# Fitting a minibinder to a bacterial DUF2958 protein

A methionine sits in a loop of this bacterial DUF2958 domain-containing protein, flanked by a proline and a glycine, offering a flexible, oily side chain to a partner. The site around it includes a serine-rich loop, aromatic residues on strands, and a stretch of mixed charges.

Target sequence: MKLMTQEIRRLLPPLDSPAGQGGDAVAYAKYFTPDSSWSWWAVSFDGEDTFFGLVQGLETELGYFSLAELQSLRGPMGLAVERDLYWRPQPLREIAPDLFRRDPTERNPPGDHPARSPHVPNPT

Starting minibinder, 83 residues: DEEEEDRSMDYPDYVLKRAQDILKRFYKYASKRGKTIEDLYDYVIENTNGNNPVGELKDYLKTPEGKKAFFDFMEEYKKELEQ

Predicted starting complex, target first:
């Protein structure tokens, strides 16, 4: 199946867009491993290969991930990554409220820049 | 040629259809590696989560009714492949 469509490409803002920042950023695409528990939600895209959004593996965190790497990834049972065809765009705050909880004493941490790494299951 | 988001279907019916399509692919791959339908059931219970259409059915699949439905579906698919 195609992970990047013309519709999703049109909806995703550039990586540096304010629209792709914080808990109000809208995830227009969701990807998942059908044979494991990894998921990705994309809120921005560089137009070529690099997404930004939520990455769920052992933990859920903000991160960068590659379209080409998702396309090549195979899970432990040899299945490819799929795109959630029922996904309805929604803000990151609705997907991972614990990451974006509004504590009166805490604000969005401005220096929390996740490492650029795909967190994918090792099939071995 | 591109697959579109399918929002015309009720969410429970969509999840069931996607889960069935995923389980068919699981079986094709796993059976070539000598895995049984029971091995597949155990794998699904242990290794999927609520962000996956099969994992969303997990609580149902753990019930006697859900487990029976899983095995009935997978046995029927296995017979289709053997034809």
């Amino acid at each position: 199946m195609k992970l990047m469509t013309q519709e999703i490409r049109r909806l995703l803002p550039p990586l540096d867009s304010p629209a792709g920042q914080g808990g109000d950023a809208v995830a227009y695409a969701k990807y998942f491993t059908p044979d494991s528990s990894w998921s990705w939600w994309a809120v921005s895209f560089d137009g070529e290969d690099t997404f930004f959004g939520l990455v769920q593996g052992l933990e859920t965190e903000l991160g960068y991930f590659s379209l080409a790497e998702l396309q090549s990834l195979r899970g432990p049972m040899g299945l490819a990554v799929e795109r959630d065809l029922y996904w309805r765009p929604q803000p990151l705050r609705e997907i991972a409220p614990d990451l974006f909880r509004r504590d009166p004493t805490e604000r969005n941490p401005p220096g929390d820049h996740p490492a650029r790494s795909p967190h994918v299951p090792n099939p071995t | 040629d591109e697959e579109e988001e399918d929002r015309s279907m009720d969410y429970p019916d969509y999840v069931l259809k996607r889960a069935q399509d995923i389980l068919k692919r699981f079986y094709k791959y796993a059976s070539k590696r000598g895995k049984t339908i029971e091995d597949l059931y155990d794998y699904v219970i242990e290794n999927t989560n609520g962000n996956n259409p099969v994992g969303e059915l997990k609580d149902y699949l753990k019930t006697p009714e859900g487990k029976k439905a899983f095995f009935d579906f997978m046995e029927e698919y296995k017979k289709e492949l053997e034809q």

All structures and outcomes here were computed, not measured in an experiment. Each variant was made from the working design, the best one so far, and compared with it. Changes always refer to the binder.

## F26M/A30L

In the binder's second helix, Phe26 lay against target Pro34, Asp35, Met77 and Leu79, while Ala30 grazed Met77. The binder received F26M/A30L, and the predicted outcome for binding was a large improvement.

Met26 kept the contacts with target Asp35 and Met77, Leu30 settled against Met77, and binder Tyr29 gained a hydrogen bond to the backbone of target Pro76. Together the changes probably enclosed the target methionine more snugly. Both were carried forward.

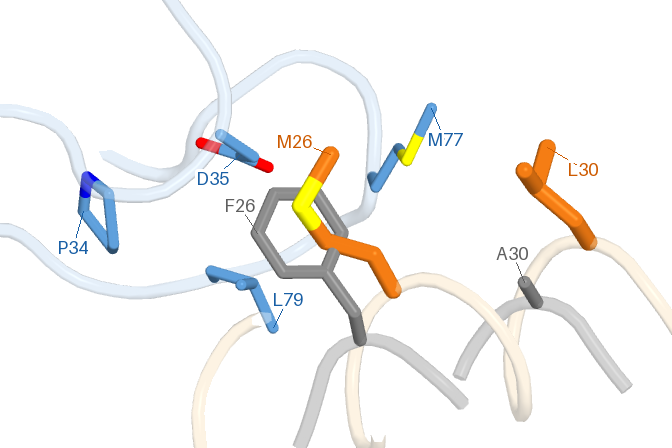
F26M/A30L, with old side chains in gray, new ones in orange, and target Pro34, Asp35, Met77 and Leu79 in blue. Dashes in these pictures mark polar contacts in a single prediction; the text goes by what most predictions agree on, which may be fewer bonds.

## I22V/Y29K

Binder Ile22 rested on target Pro34, and binder Tyr29 met target Pro76 and Met77. With I22V/Y29K, the complex was predicted to be much less stable.

Val22 still reached Pro34 and Lys29 still reached Met77, but the hydrogen bond to Pro76 disappeared. That loss, along with a smaller nonpolar surface, may explain the drop.

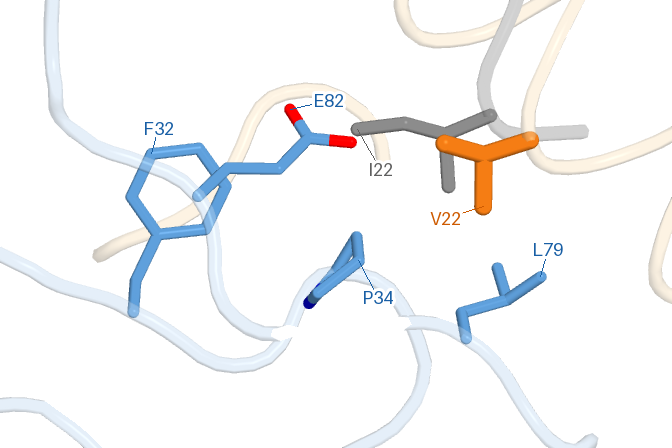
I22V beside target Phe32, Pro34, Leu79 and Glu82.

## Y11S/L30M

Binder Tyr11 leaned on target Tyr86, and binder Leu30 on target Met77. In terms of predicted binding, Y11S/L30M was a step backward from the working design.

Ser11 hardly reached Tyr86, whereas Met30 stayed against Met77. The missing aromatic contact is a plausible cause, though methionine may also have fitted less well than leucine.

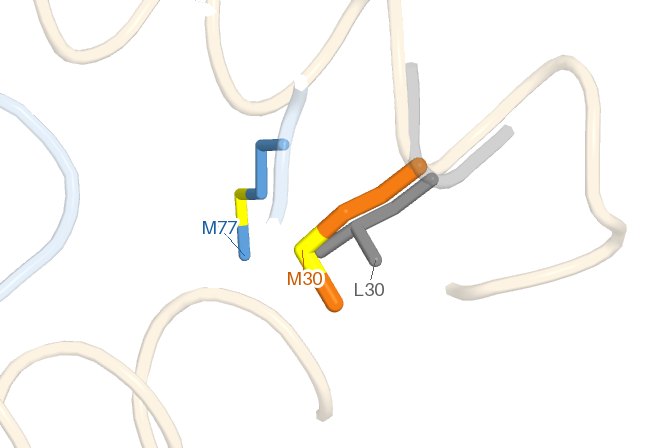
L30M beside target Met77.

## R7D/I22V/L30A

Binder Arg7 brushed target Tyr86, while binder Ile22 and Leu30 sat against target Pro34 and Met77, respectively. R7D/I22V/L30A was modelled as strongly affinity-reducing.

Asp7 found no lasting partner, Val22 kept its contact with Pro34, and Ala30 only skimmed Met77. Trimming both hydrophobic side chains probably loosened the second helix's fit.

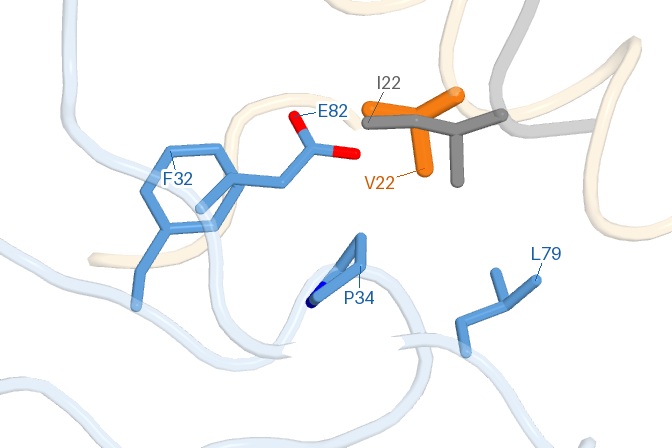
I22V with target Phe32, Pro34, Leu79 and Glu82.

## D6L/D10S

Neither Asp6 nor Asp10 of the binder had a steady target contact. The change D6L/D10S was made, and computed binding improved.

Leu6 lay against target Leu85, and Ser10 lightly touched target Tyr86. Binder Glu3 also gained contact with Leu85 and a salt bridge to target Arg83. Covering Leu85 with a nonpolar side chain may have helped seat the first helix. Both changes joined the working design.

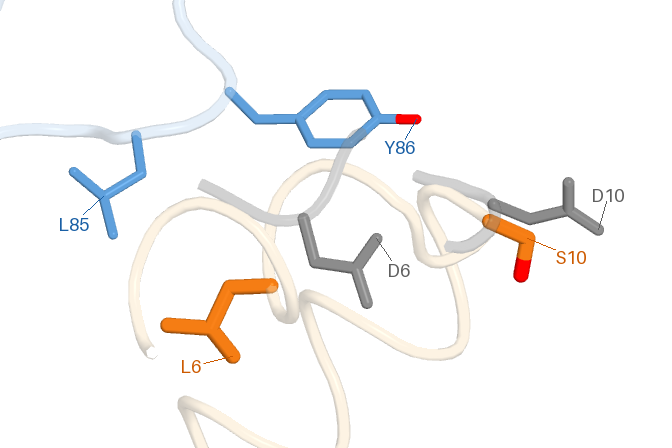
D6L/D10S beside target Leu85 and Tyr86.

## L6E/R18A

Binder Leu6 covered target Leu85, and binder Arg18 formed a salt bridge with target Glu82. Given L6E/R18A, the complex was expected to be less stable.

Glu6 only grazed target Leu85 and Tyr86, and Ala18 made no consistent contact. Losing either the hydrophobic contact or the charge pair could account for the decline.

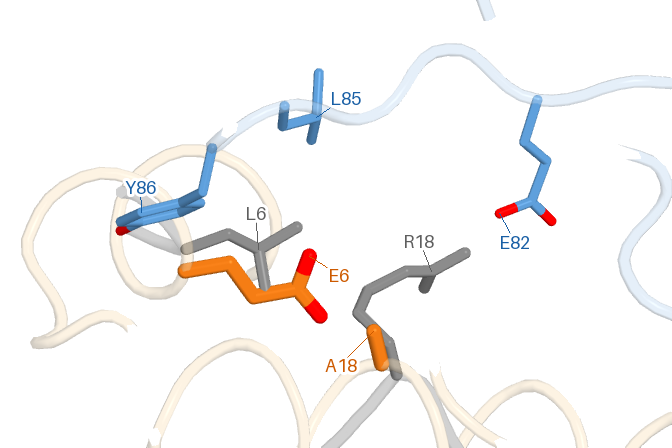
L6E/R18A beside target Glu82, Leu85 and Tyr86.

## D13T/T48L/N52R

Binder Asp13 had no regular partner on the target. In a binder loop, Thr48 brushed target Ser36, while Asn52 touched target Phe32 and hydrogen-bonded to the backbone at Thr33 and Ser36. For predicted binding, D13T/T48L/N52R was an improvement over the working design.

Thr13 stayed out of contact, but Leu48 rested against target Asp35 and Ser36. Arg52 stretched along target Phe32, Ser36 and Ser37, hydrogen-bonding to the backbone of Thr33, Ser36 and Trp38 and the side chains of Thr33 and Ser39. Arginine's reach and hydrogen-bond donors likely suit this oxygen-rich loop, although its contribution was not isolated. All three changes were kept.

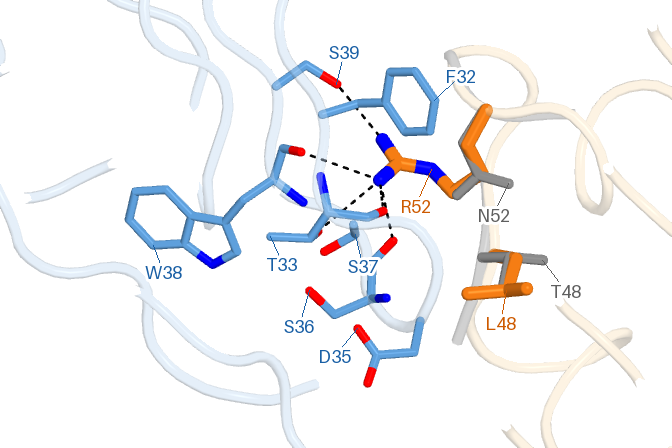
N52R and T48L among target Phe32, Thr33 and Asp35 through Ser39.

## Y11F/L30M/L48Y

Binder Tyr11 contacted target Tyr86, binder Leu30 met target Met77, and binder Leu48 lay on target Asp35 and Ser36. Y11F/L30M/L48Y was predicted to reduce affinity sharply.

Phe11 and Met30 kept the same partners. Tyr48 shifted onto target Pro34 and Asp35, bonding to the Pro34 backbone, while hydrogen bonds elsewhere to target Tyr86 and Gln56 vanished. The bulky ring may have displaced the binder, but the other changes could share the blame.

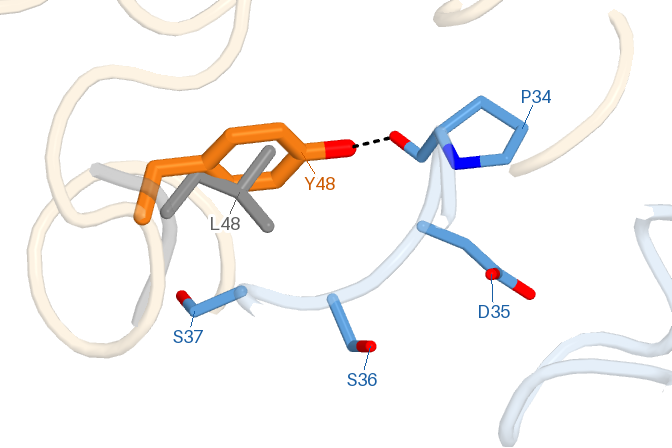
L48Y beside target Pro34, Asp35, Ser36 and Ser37.

## E3M/M26I

Binder Glu3 paired with target Arg83 and touched Leu85, and binder Met26 lay against target Asp35 and Met77. The binder was given E3M/M26I, and the modelled outcome was a steep decline in binding.

Met3 lost the salt bridge and scarcely reached either residue. Ile26 kept methionine's partners, so any cost there would presumably come from its shorter, branched shape.

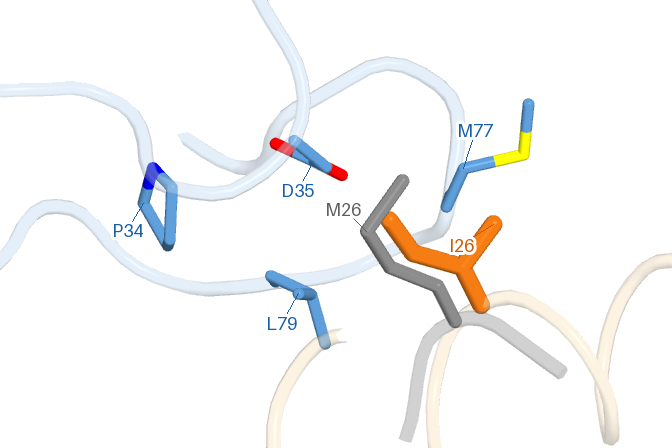
M26I beside target Pro34, Asp35, Met77 and Leu79.

## Y29Q/N47V

Binder Tyr29 bonded to the target's Pro76 backbone and leaned on Met77, while binder Asn47 grazed target Ser37. With Y29Q/N47V, the complex was predicted to be far less stable.

The binder could not be placed reliably, leaving its new contacts unknown. Tyr29 had been more involved at the interface, which makes its loss the likelier cause.

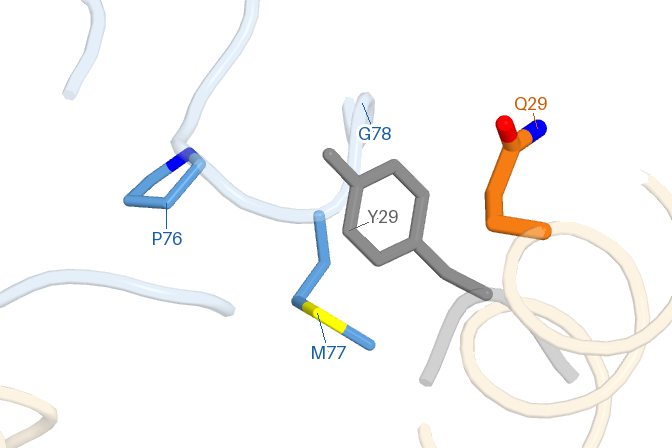
Y29Q beside target Pro76, Met77 and Gly78.

## Y11V/R18N/I22E

Binder Tyr11, Arg18 and Ile22 engaged target Tyr86, Glu82 and Pro34, respectively. In terms of computed binding, Y11V/R18N/I22E was a long step backward.

No dependable bound structure emerged. The changes removed an aromatic ring and a positive charge and put an acid at a nonpolar contact, which together may have undermined the second helix's binding face.

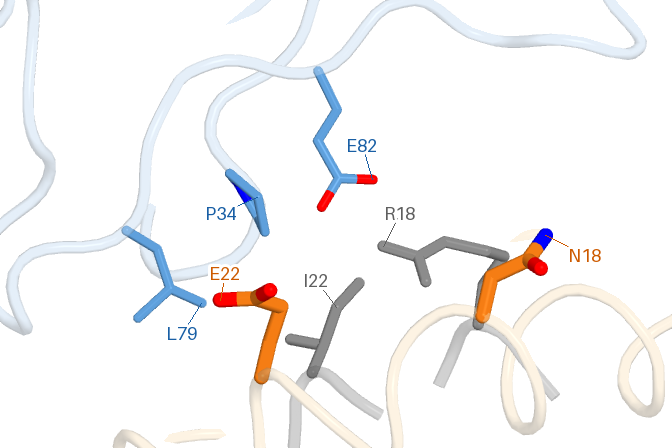
I22E and R18N laid onto the earlier design's pose, beside target Pro34, Leu79 and Glu82.

## M26L/P53M

Binder Met26 touched target Asp35 and Met77, and Pro53, in the binder's fourth helix, sat on target Phe32. M26L/P53M was a strongly affinity-reducing change in the prediction.

The arrangement of the complex was too uncertain for contacts to explain this. Proline's rigidity may have held the neighboring binder loop in shape, or leucine may have fitted poorly at position 26.

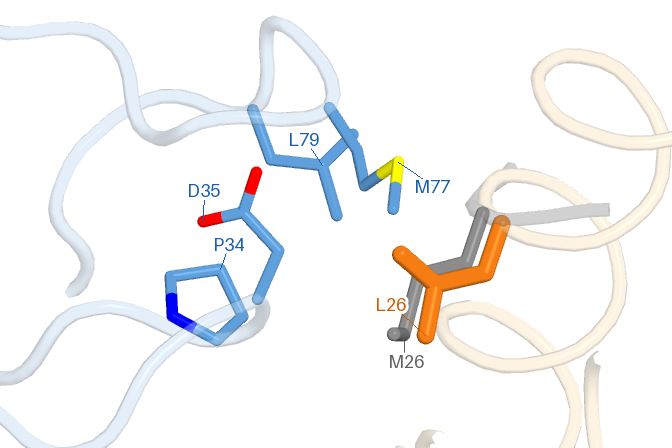
M26L beside target Pro34, Asp35, Met77 and Leu79.

## R7A/S10D/R18M

Binder Arg7 sat near the like charge of target Arg83 and bonded through its backbone to target Tyr86. Binder Ser10 brushed Tyr86, and binder Arg18 paired with target Glu82. After the change R7A/S10D/R18M, predicted binding declined.

Ala7 kept the backbone bond, and Asp10 remained a glancing contact. Met18 traded the salt bridge for contact with target Phe32, probably a poor exchange.

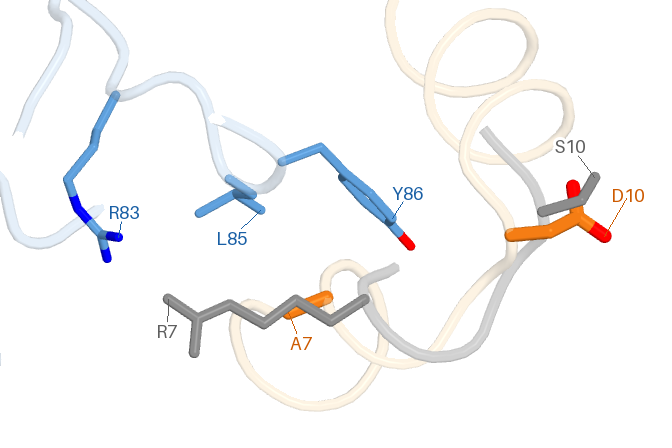
R7A and S10D beside target Arg83, Leu85 and Tyr86.

## Y14T/N47I

Binder Tyr14 lay across target Leu85 and Tyr86, and binder Asn47 just reached target Ser37. Once the binder acquired Y14T/N47I, the complex was expected to be much less stable.

Its bound position was unresolved. Threonine is probably too small to cover the same patch as tyrosine, although a hydrophobic residue at position 47 may also have hurt.

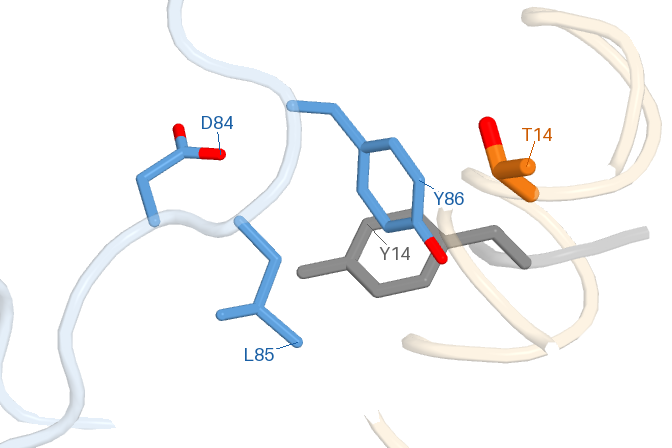
Y14T beside target Asp84, Leu85 and Tyr86.

## R7E/R52N

Binder Arg7 lay near target Arg83 and bonded to Tyr86, while binder Arg52 held its network between target Phe32 and Ser39. For modelled binding, R7E/R52N was a step down from the working design.

Glu7 touched target Leu85, but backbone bonds to Tyr86 were lost. Asn52 bonded to the target backbone at Thr33 and Pro34 without engaging Ser36 through Ser39. Both losses may have contributed.

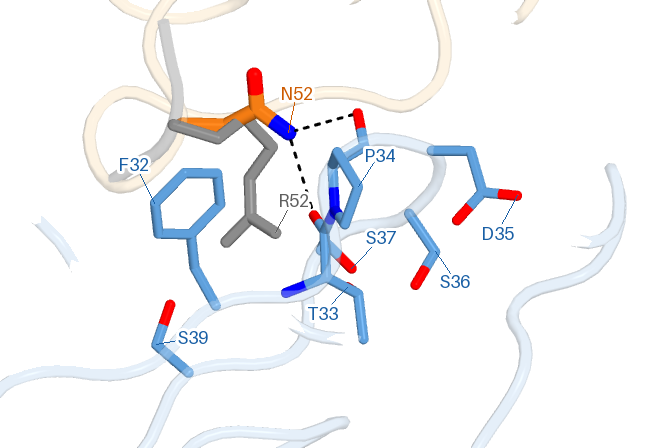
R52N among target Phe32 through Ser37 and Ser39.

## R25S/L48F

Binder Arg25 rested on target Leu79 and formed a salt bridge with Glu82, and binder Leu48 met target Asp35 and Ser36. R25S/L48F was computed to be affinity-reducing.

Ser25 still touched Leu79 but lost the charge pair. Phe48 moved onto target Pro34 and Asp35, as tyrosine had, suggesting that a ring sits differently from leucine here. Either effect could have been costly.

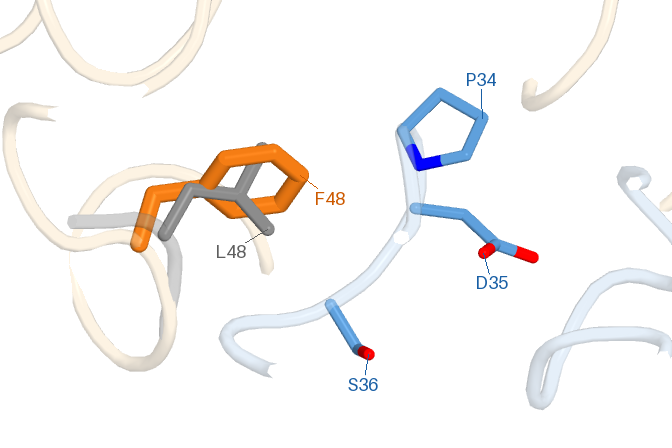
L48F beside target Pro34, Asp35 and Ser36.

## R7M/L48K

Binder Arg7 neighbored target Arg83 and bonded to Tyr86, and binder Leu48 covered target Asp35 and Ser36. The change R7M/L48K was made, and predicted binding fell sharply.

Met7 reached target Leu85, but Lys48 held no stable contact. Binder Asn51 lost its hold on target Lys30 and Trp41, and binder Asn49 its bond to target Gln56. The lysine may have unsettled the whole binder loop.

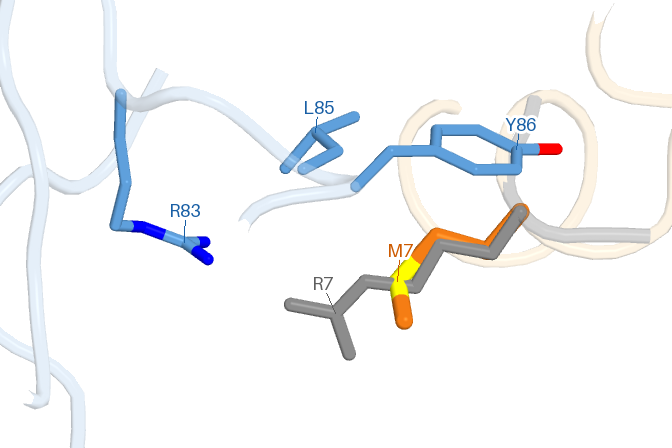
R7M beside target Arg83, Leu85 and Tyr86.

## R7M/R18K

Binder Arg7 again started beside target Arg83 and Tyr86, with binder Arg18 paired to target Glu82. With R7M/R18K, the complex was predicted to be about as stable as before.

Met7 touched target Leu85 and kept the backbone bond to Tyr86, and Lys18 preserved the salt bridge. Positive charge therefore seems to be what position 18 needs. The tolerance of R7M here also points to L48K as the previous variant's main problem. The working design stayed unchanged.

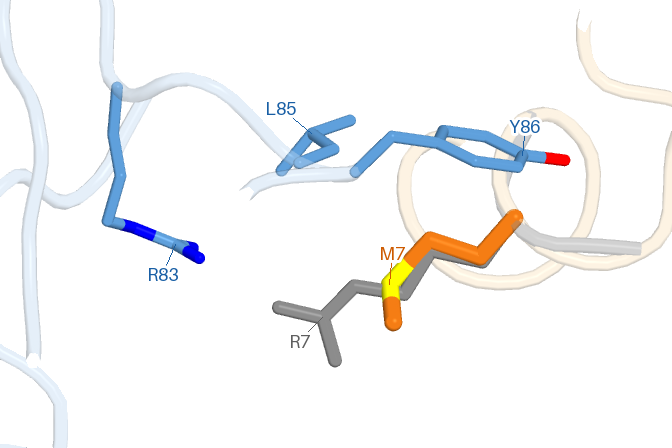
R7M with target Arg83, Leu85 and Tyr86.

## Y14E/Y29L

Binder Tyr14 covered target Leu85 and Tyr86, and binder Tyr29 engaged target Pro76 and Met77. In terms of predicted binding, Y14E/Y29L was a large step backward.

Glu14 retained only Tyr86, and Leu29 moved to target Leu79, giving up the Pro76 hydrogen bond. Binder Glu3 and Leu6 also came away from Leu85. The tyrosines probably provide broad coverage that these smaller side chains could not.

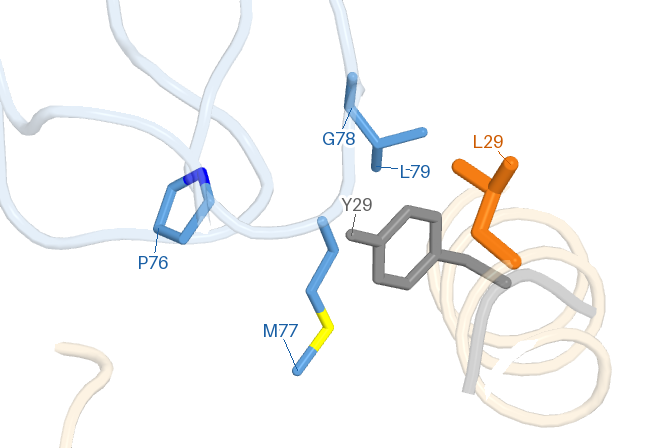
Y29L beside target Pro76, Met77, Gly78 and Leu79.

## The final design

The best design overall combined F26M/A30L, D6L/D10S and D13T/T48L/N52R. It was predicted to bind far better than the start, with a confidently modelled interface.

Final sequence: DEEEELRSMSYPTYVLKRAQDILKRMYKYLSKRGKTIEDLYDYVIENLNGNRPVGELKDYLKTPEGKKAFFDFMEEYKKELEQ

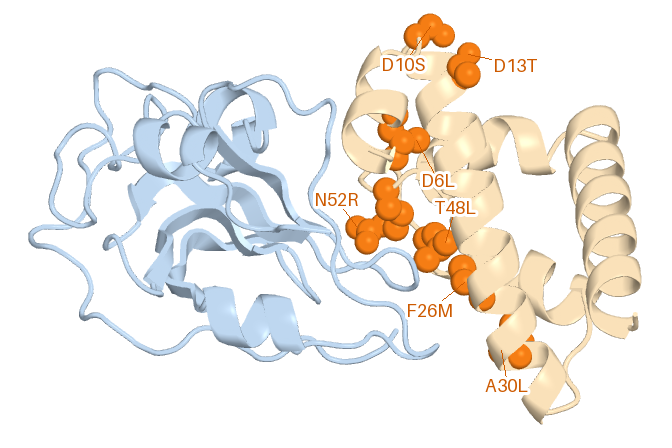
The whole final complex, with the target pale blue, the binder pale orange, and side chains that differ from the start as orange spheres.

## What this target wants from a binder

Because the changes came in groups, preferences at single positions are inferences. Around target Met77, the predictions favor a close nonpolar fit from binder Met26, Leu30 and Tyr29, with the tyrosine also bonding to the target backbone. Over target Leu85 and Tyr86, they favor binder Leu6 and the rings of Tyr11 and Tyr14. Binder Ile22 adds nonpolar cover for target Pro34.

They also favor matched charges: positive side chains at binder positions 18 and 25 facing target Glu82, and binder Glu3 facing target Arg83. Lysine appeared to serve at position 18, and methionine at position 7, where the hydrogen bond came from the backbone.

At the target's serine-rich loop, the favored pairing was binder Leu48 for packing and Arg52 for hydrogen bonds. Nearby, binder Pro53 rested on target Phe32, and binder Asn49 and Asn51, which were never varied, bonded to target Gln56.

The predictions argue against shrinking the interface tyrosines, removing the charges that face Glu82, or placing a ring or a lysine at position 48. Even conservative hydrophobic swaps at binder positions 22, 26 and 30 deserve caution, since every variant that replaced Ile22, Met26 or Leu30 was predicted to bind less well.